# Mutating a minibinder against a phosphohistidine phosphatase

The target is the 14 kDa phosphohistidine phosphatase from Prymnesiophyceae, and the starting design is an 88-residue minibinder that rests two helices against it. All structures and changes in binding described here are computed, not measured.

Target sequence: MSVSPSLFESARAVDIDVGVFKYVLINMSDNRTLRARKLVRGYNGCEFHADVLSLATTRLVDPNITLNCVGGGRINHDAEHKKIHIYGYSQGFGRADHASATELCREAFGADYTLTWSDEGY

Starting design: EEDEEDELDDQMELLLEQLYRDISRRSENPEEAIELYEEARERIKEFFRNRDPDSFIVVDRRGNRVTVRDFRERYRQDRDERVTDIIV

The binder's first helix runs along target loop residues F48, Q91, G92 and F93, and its E13 forms a salt bridge with target K22. The second helix lies against the target helix that carries D51, S54, T57 and T58, with the binder's R41 and K45 reaching target E47. Mutations always refer to the binder, and each variant is made from the running best and compared with it.

## E13D + I34L

In the first helix, E13 pairs with target K22, touches F48 and Q91, and hydrogen-bonds to H49 and Y122. In the second, I34 rests on target T57 and T58.

The pair is predicted to improve binding and becomes the running best. The shorter D13 keeps the hydrogen bonds to H49 and Y122, while the binder's D9 picks up a salt bridge to K22. L34 lies against target S54 and T58. The helices may settle better this way, but neither mutation can be credited separately.

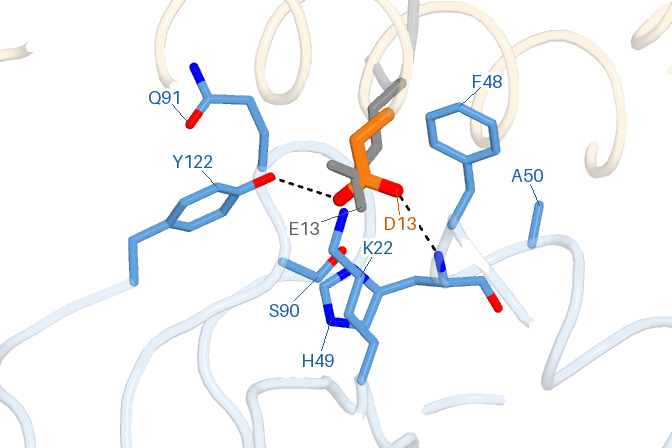
E13D near target K22, H49 and Y122, with the old side chain gray, the new one orange and target residues blue. Throughout, dashed lines are the polar contacts of just the one model drawn; the text follows the consensus of the predictions, so the two can differ.

## D13E + Y20F

D13 hydrogen-bonds to target H49 and Y122. Y20, further along the first helix, lies against target A50, L53 and S54.

This variant is expected to hurt binding badly and is dropped. No reliable binding pose emerges, so there are no new contacts to interpret. Glutamate did fit at position 13 in the starting design, so its length alone is an unlikely explanation.

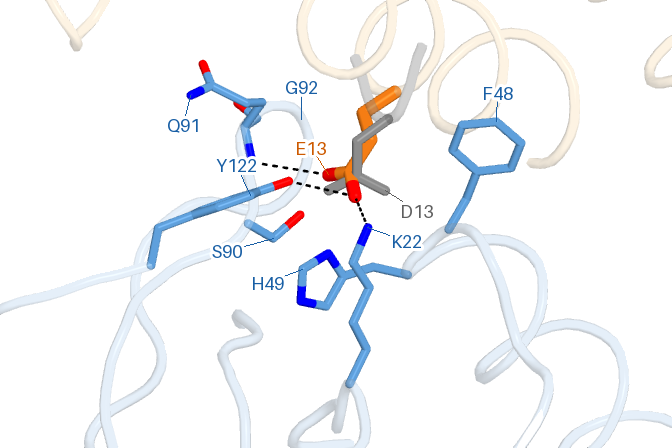
D13E with target K22, F48, H49 and Y122.

## P30Q

P30, early in the second helix, sits against target T57, T58 and V61.

Glutamine here is predicted to be very harmful, and proline stays. The complex cannot be modelled with confidence. Proline offers a compact nonpolar ring and restrains the backbone, and a flexible polar side chain may supply neither benefit.

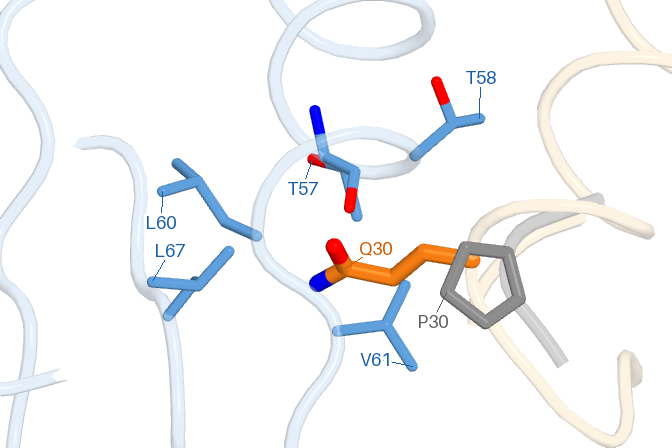
P30Q beside target T57, T58 and V61, with the variant laid onto the earlier design's pose.

## L16Y + R41S

L16 and R41 both touch target F48, from different helices, and R41 also forms a salt bridge with target D51.

Binding is predicted to be severely impaired, and the pair is discarded. Again the placement is uncertain. Serine cannot replace arginine's charge, and tyrosine may crowd F48; either could be responsible.

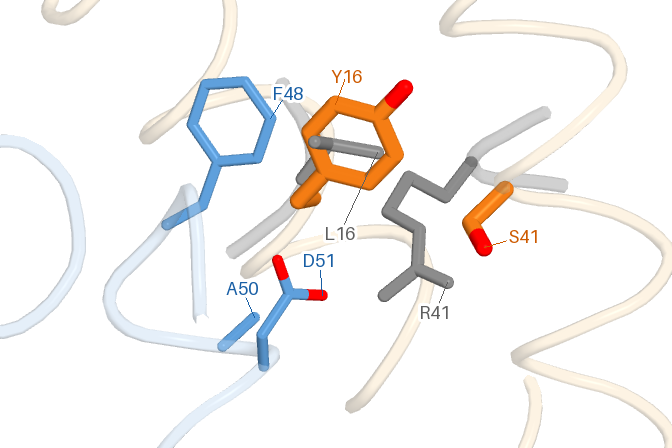
L16Y + R41S around target F48, A50 and D51.

## Y20F

This mutation alone removes the hydroxyl from Y20, whose side chain contacts target A50, L53 and S54.

The variant is predicted to bind more weakly, so tyrosine is retained. F20 moves toward target S54, T57 and T58, and the binder's P30 loses touch with T57. The hydroxyl may help position the ring, although it makes no steady hydrogen bond to the target in the running best.

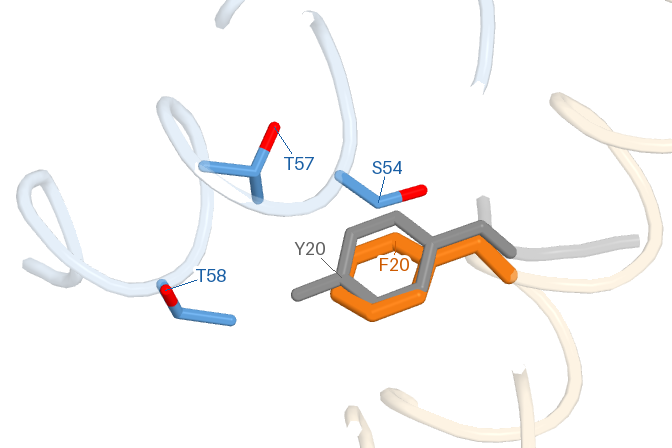
Y20F near target S54, T57 and T58, with the old binder laid onto the new pose.

## D13Q

A longer, neutral amide replaces D13, the hydrogen-bond partner of target H49 and Y122.

The change is expected to hurt considerably and is not kept. It yields no dependable pose. Since aspartate and glutamate have each fitted here, the lost negative charge near target K22 is a plausible cause.

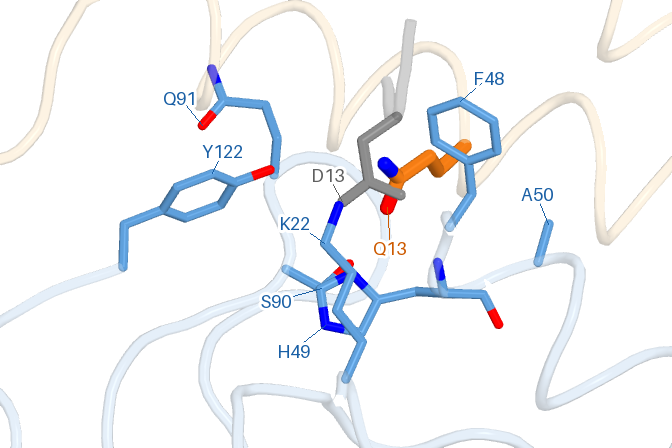
D13Q among target K22, H49 and Y122, with the variant laid onto the earlier design's pose.

## E17S

From the first helix, E17 hydrogen-bonds to target H49 and S90 and to the backbone of G92 and F93.

Serine is predicted to be helpful, and this variant becomes the running best. S17 simply rests against G92 and F93, without those hydrogen bonds. Burying a carboxylate means stripping away its water, and glutamate's bonds may not have repaid that cost.

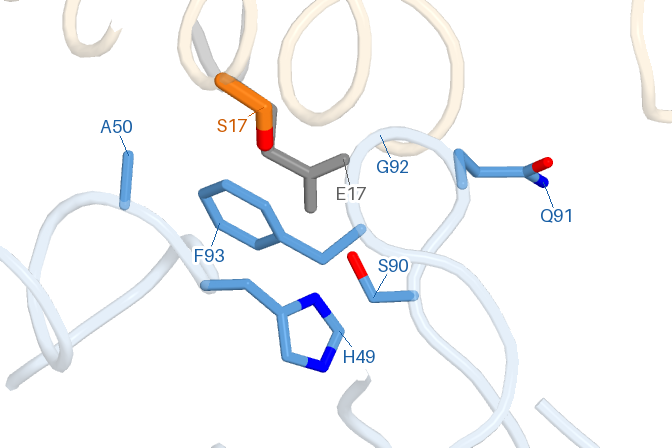
E17S beside target H49, S90, G92 and F93.

## D10S + L14V

D10 touches target Q91 and Y122, and L14, one helical turn later, also touches Q91.

Together the mutations are predicted to be harmless but no help, leaving the running best unchanged. S10 hydrogen-bonds to Q91 and V14 stays in contact with it, while the binder's D13 loses a salt bridge with target K22. Gains and losses may cancel.

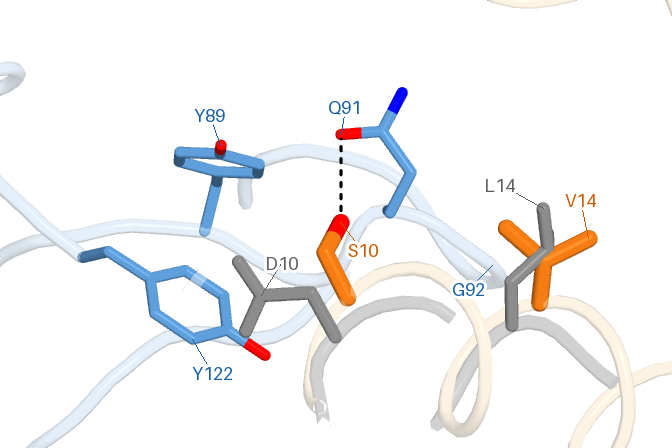
D10S + L14V near target Y89, Q91 and Y122.

## M12N + Y75K

M12, in the first helix, leans on target F48. Y75, in a loop, only grazes target Q91.

The variant is predicted to bind far more weakly and is set aside. N12 still meets F48, and K75 still just brushes Q91, so the contacts explain little. A polar amide may be a poor partner for the phenyl ring, but that mutation is not isolated.

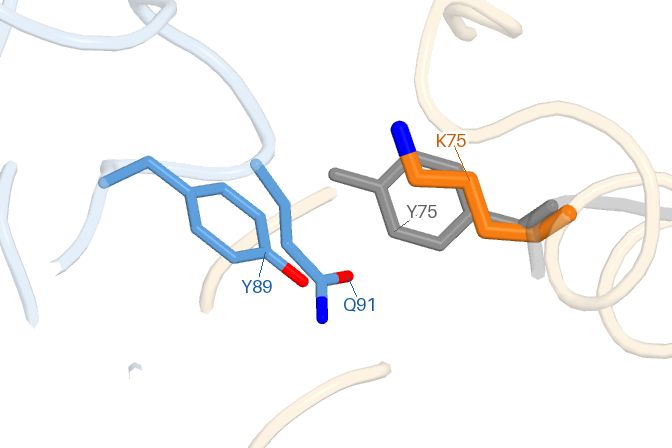
Y75K with target Y89 and Q91.

## D10N + Y75R

D10 lies against target Q91 and Y122, while Y75 has only its marginal contact with Q91.

This pair is expected to help and is carried forward as the running best. N10 hydrogen-bonds to target Y89 and Q91, and through its backbone to Y122; R75 has no lasting target contact. An amide can donate as well as accept hydrogen bonds, which may suit this site, though an indirect contribution from R75 remains possible.

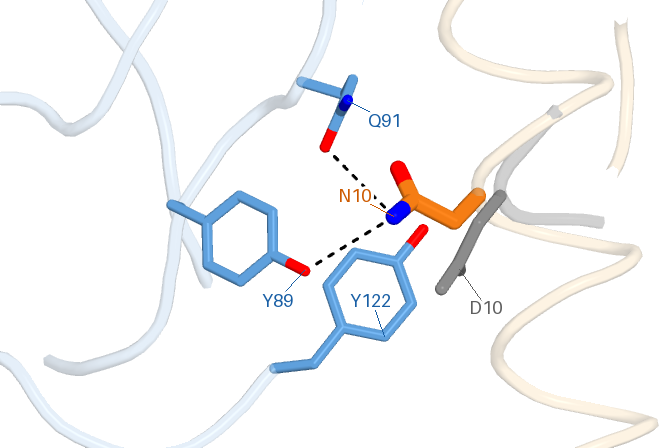
D10N among target Y89, Q91 and Y122.

## Y20F + D52Q

Y20 rests on target A50, L53 and S54. The binder's D52 is a loop residue with no persistent target contact.

The combination is predicted to impair binding greatly and is dropped. F20 gives up A50, Q52 remains off the interface, and the binder's P30 loses target T57, T58 and V61. As with Y20F alone, removing the hydroxyl may unsettle neighboring packing.

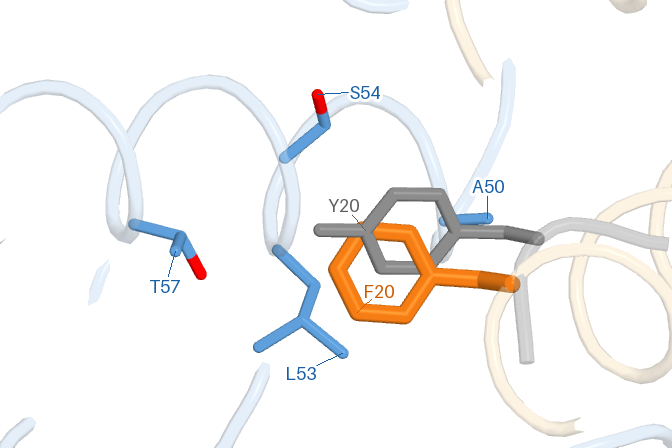
Y20F with target A50, L53, S54 and T57.

## D22V + P30Q

D22, in the first helix, does not steadily engage the target, whereas P30 covers target T57, T58 and V61.

Much weaker binding is predicted, and neither mutation is kept. V22 makes no regular contact, Q30 retains only T57, and the binder's Y37 loses contacts with target D51. The second helix appears less well seated without proline.

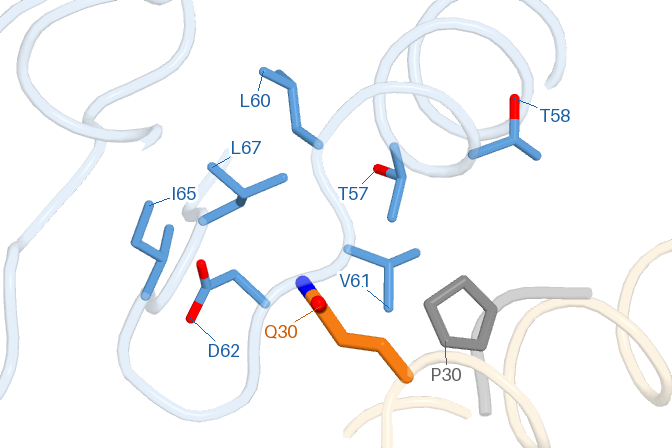
P30Q near target T57, T58, V61 and D62.

## K45L + R51G

K45, in the second helix, forms a salt bridge with target E47 and touches F48. The binder's R51 sits in a loop off the interface.

These mutations are expected to hurt substantially and are discarded. L45 keeps the F48 contact but cannot pair with E47, which the binder's R41 takes up instead. The lost charge or a looser loop at G51 could explain why the binder's P30 also slips from target T57 and T58.

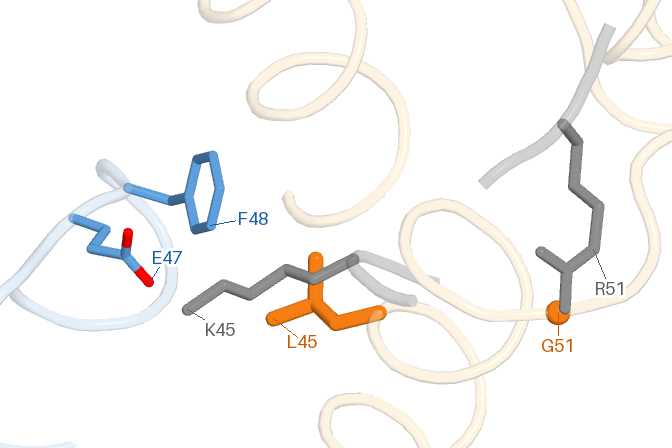
K45L + R51G with target E47 and F48.

## Y20F + P30Q

Both residues face the same target helix, Y20 at A50, L53 and S54, and P30 at T57 and T58, with V61 just beyond.

The pair is predicted to be very harmful, and the running best stands. F20 loses A50, and Q30 trades proline's packing for a hydrogen bond to the backbone of target D62. Each mutation was unfavorable alone, and the new bond apparently does not compensate.

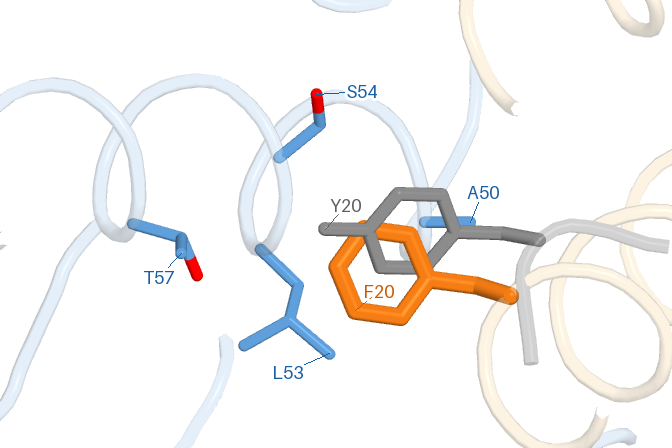
Y20F beside target A50, L53, S54 and T57.

## R21L + P30Q

R21, in the first helix, hydrogen-bonds to the backbone of target G92 and lies against F93. P30 contacts target T57, T58 and V61.

Binding is predicted to be strongly impaired, so both are dropped. L21 keeps F93 but loses the hydrogen bond, and Q30 touches only T57. P30Q could account for the decline by itself, leaving the value of R21 uncertain.

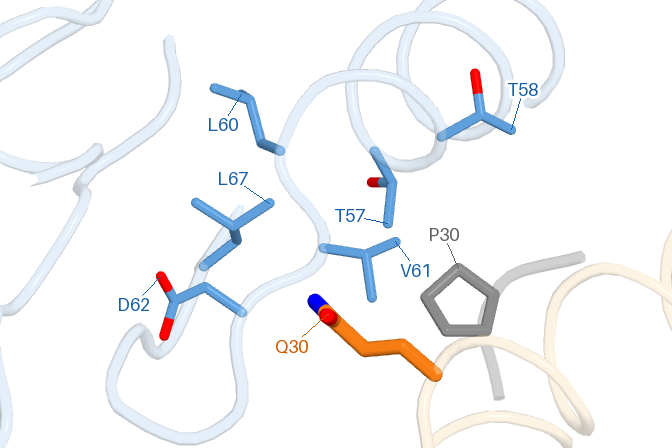
P30Q with target T57, T58, L60 and V61.

## Q18F + P30Q

Q18, in the first helix, has no consistent target partner, while P30 sits on target T57, T58 and V61.

This variant is predicted to bind more weakly and is not adopted. F18 just skims target G92, and Q30 contacts T57 and V61 and hydrogen-bonds to the D62 backbone. The penalty is milder than in other P30Q variants, perhaps because more packing survives.

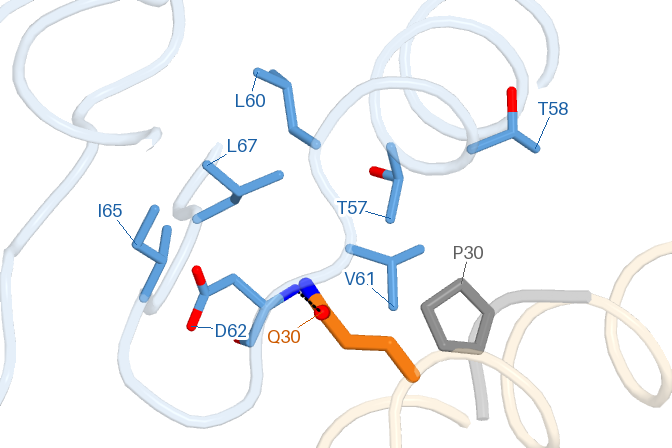
P30Q among target T57, V61 and D62.

## The resulting design

The best design overall carries D10N + E13D + E17S + I34L + Y75R. It is predicted to bind much more tightly than the start, with a confidently modelled interface.

Final design: EEDEEDELDNQMDLLLSQLYRDISRRSENPEEALELYEEARERIKEFFRNRDPDSFIVVDRRGNRVTVRDFRERRRQDRDERVTDIIV

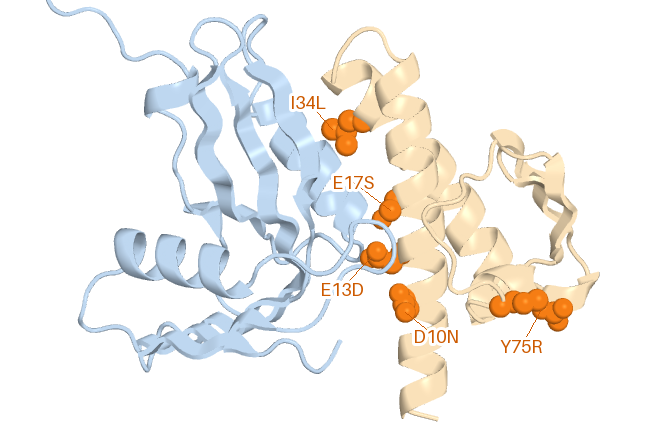
The whole final complex, with the target pale blue, the binder pale orange and side chains that differ from the start as orange spheres.

## What this target wants from a binder

Along the first helix, the predictions favor acidic residues at 9 and 13 near target K22 and H49, and a small serine at 17 against G92 and F93. Asparagine at 10 suits target Y89, Q91 and Y122, and nonpolar M12 and L16 cover target F48, though these were changed only in pairs.

Against the target helix, the predictions favor tyrosine at 20 and proline at 30, supported by L34 and Y37. The basic R41 and K45 complement target D51 and E47, and variants lacking either fare much worse, albeit with a second mutation present.

The clearest things to avoid are glutamine at 13 or 30 and phenylalanine at 20. Extra hydrogen bonds are no sure gain either: at position 17, the smaller side chain that forgoes them is predicted to bind more tightly.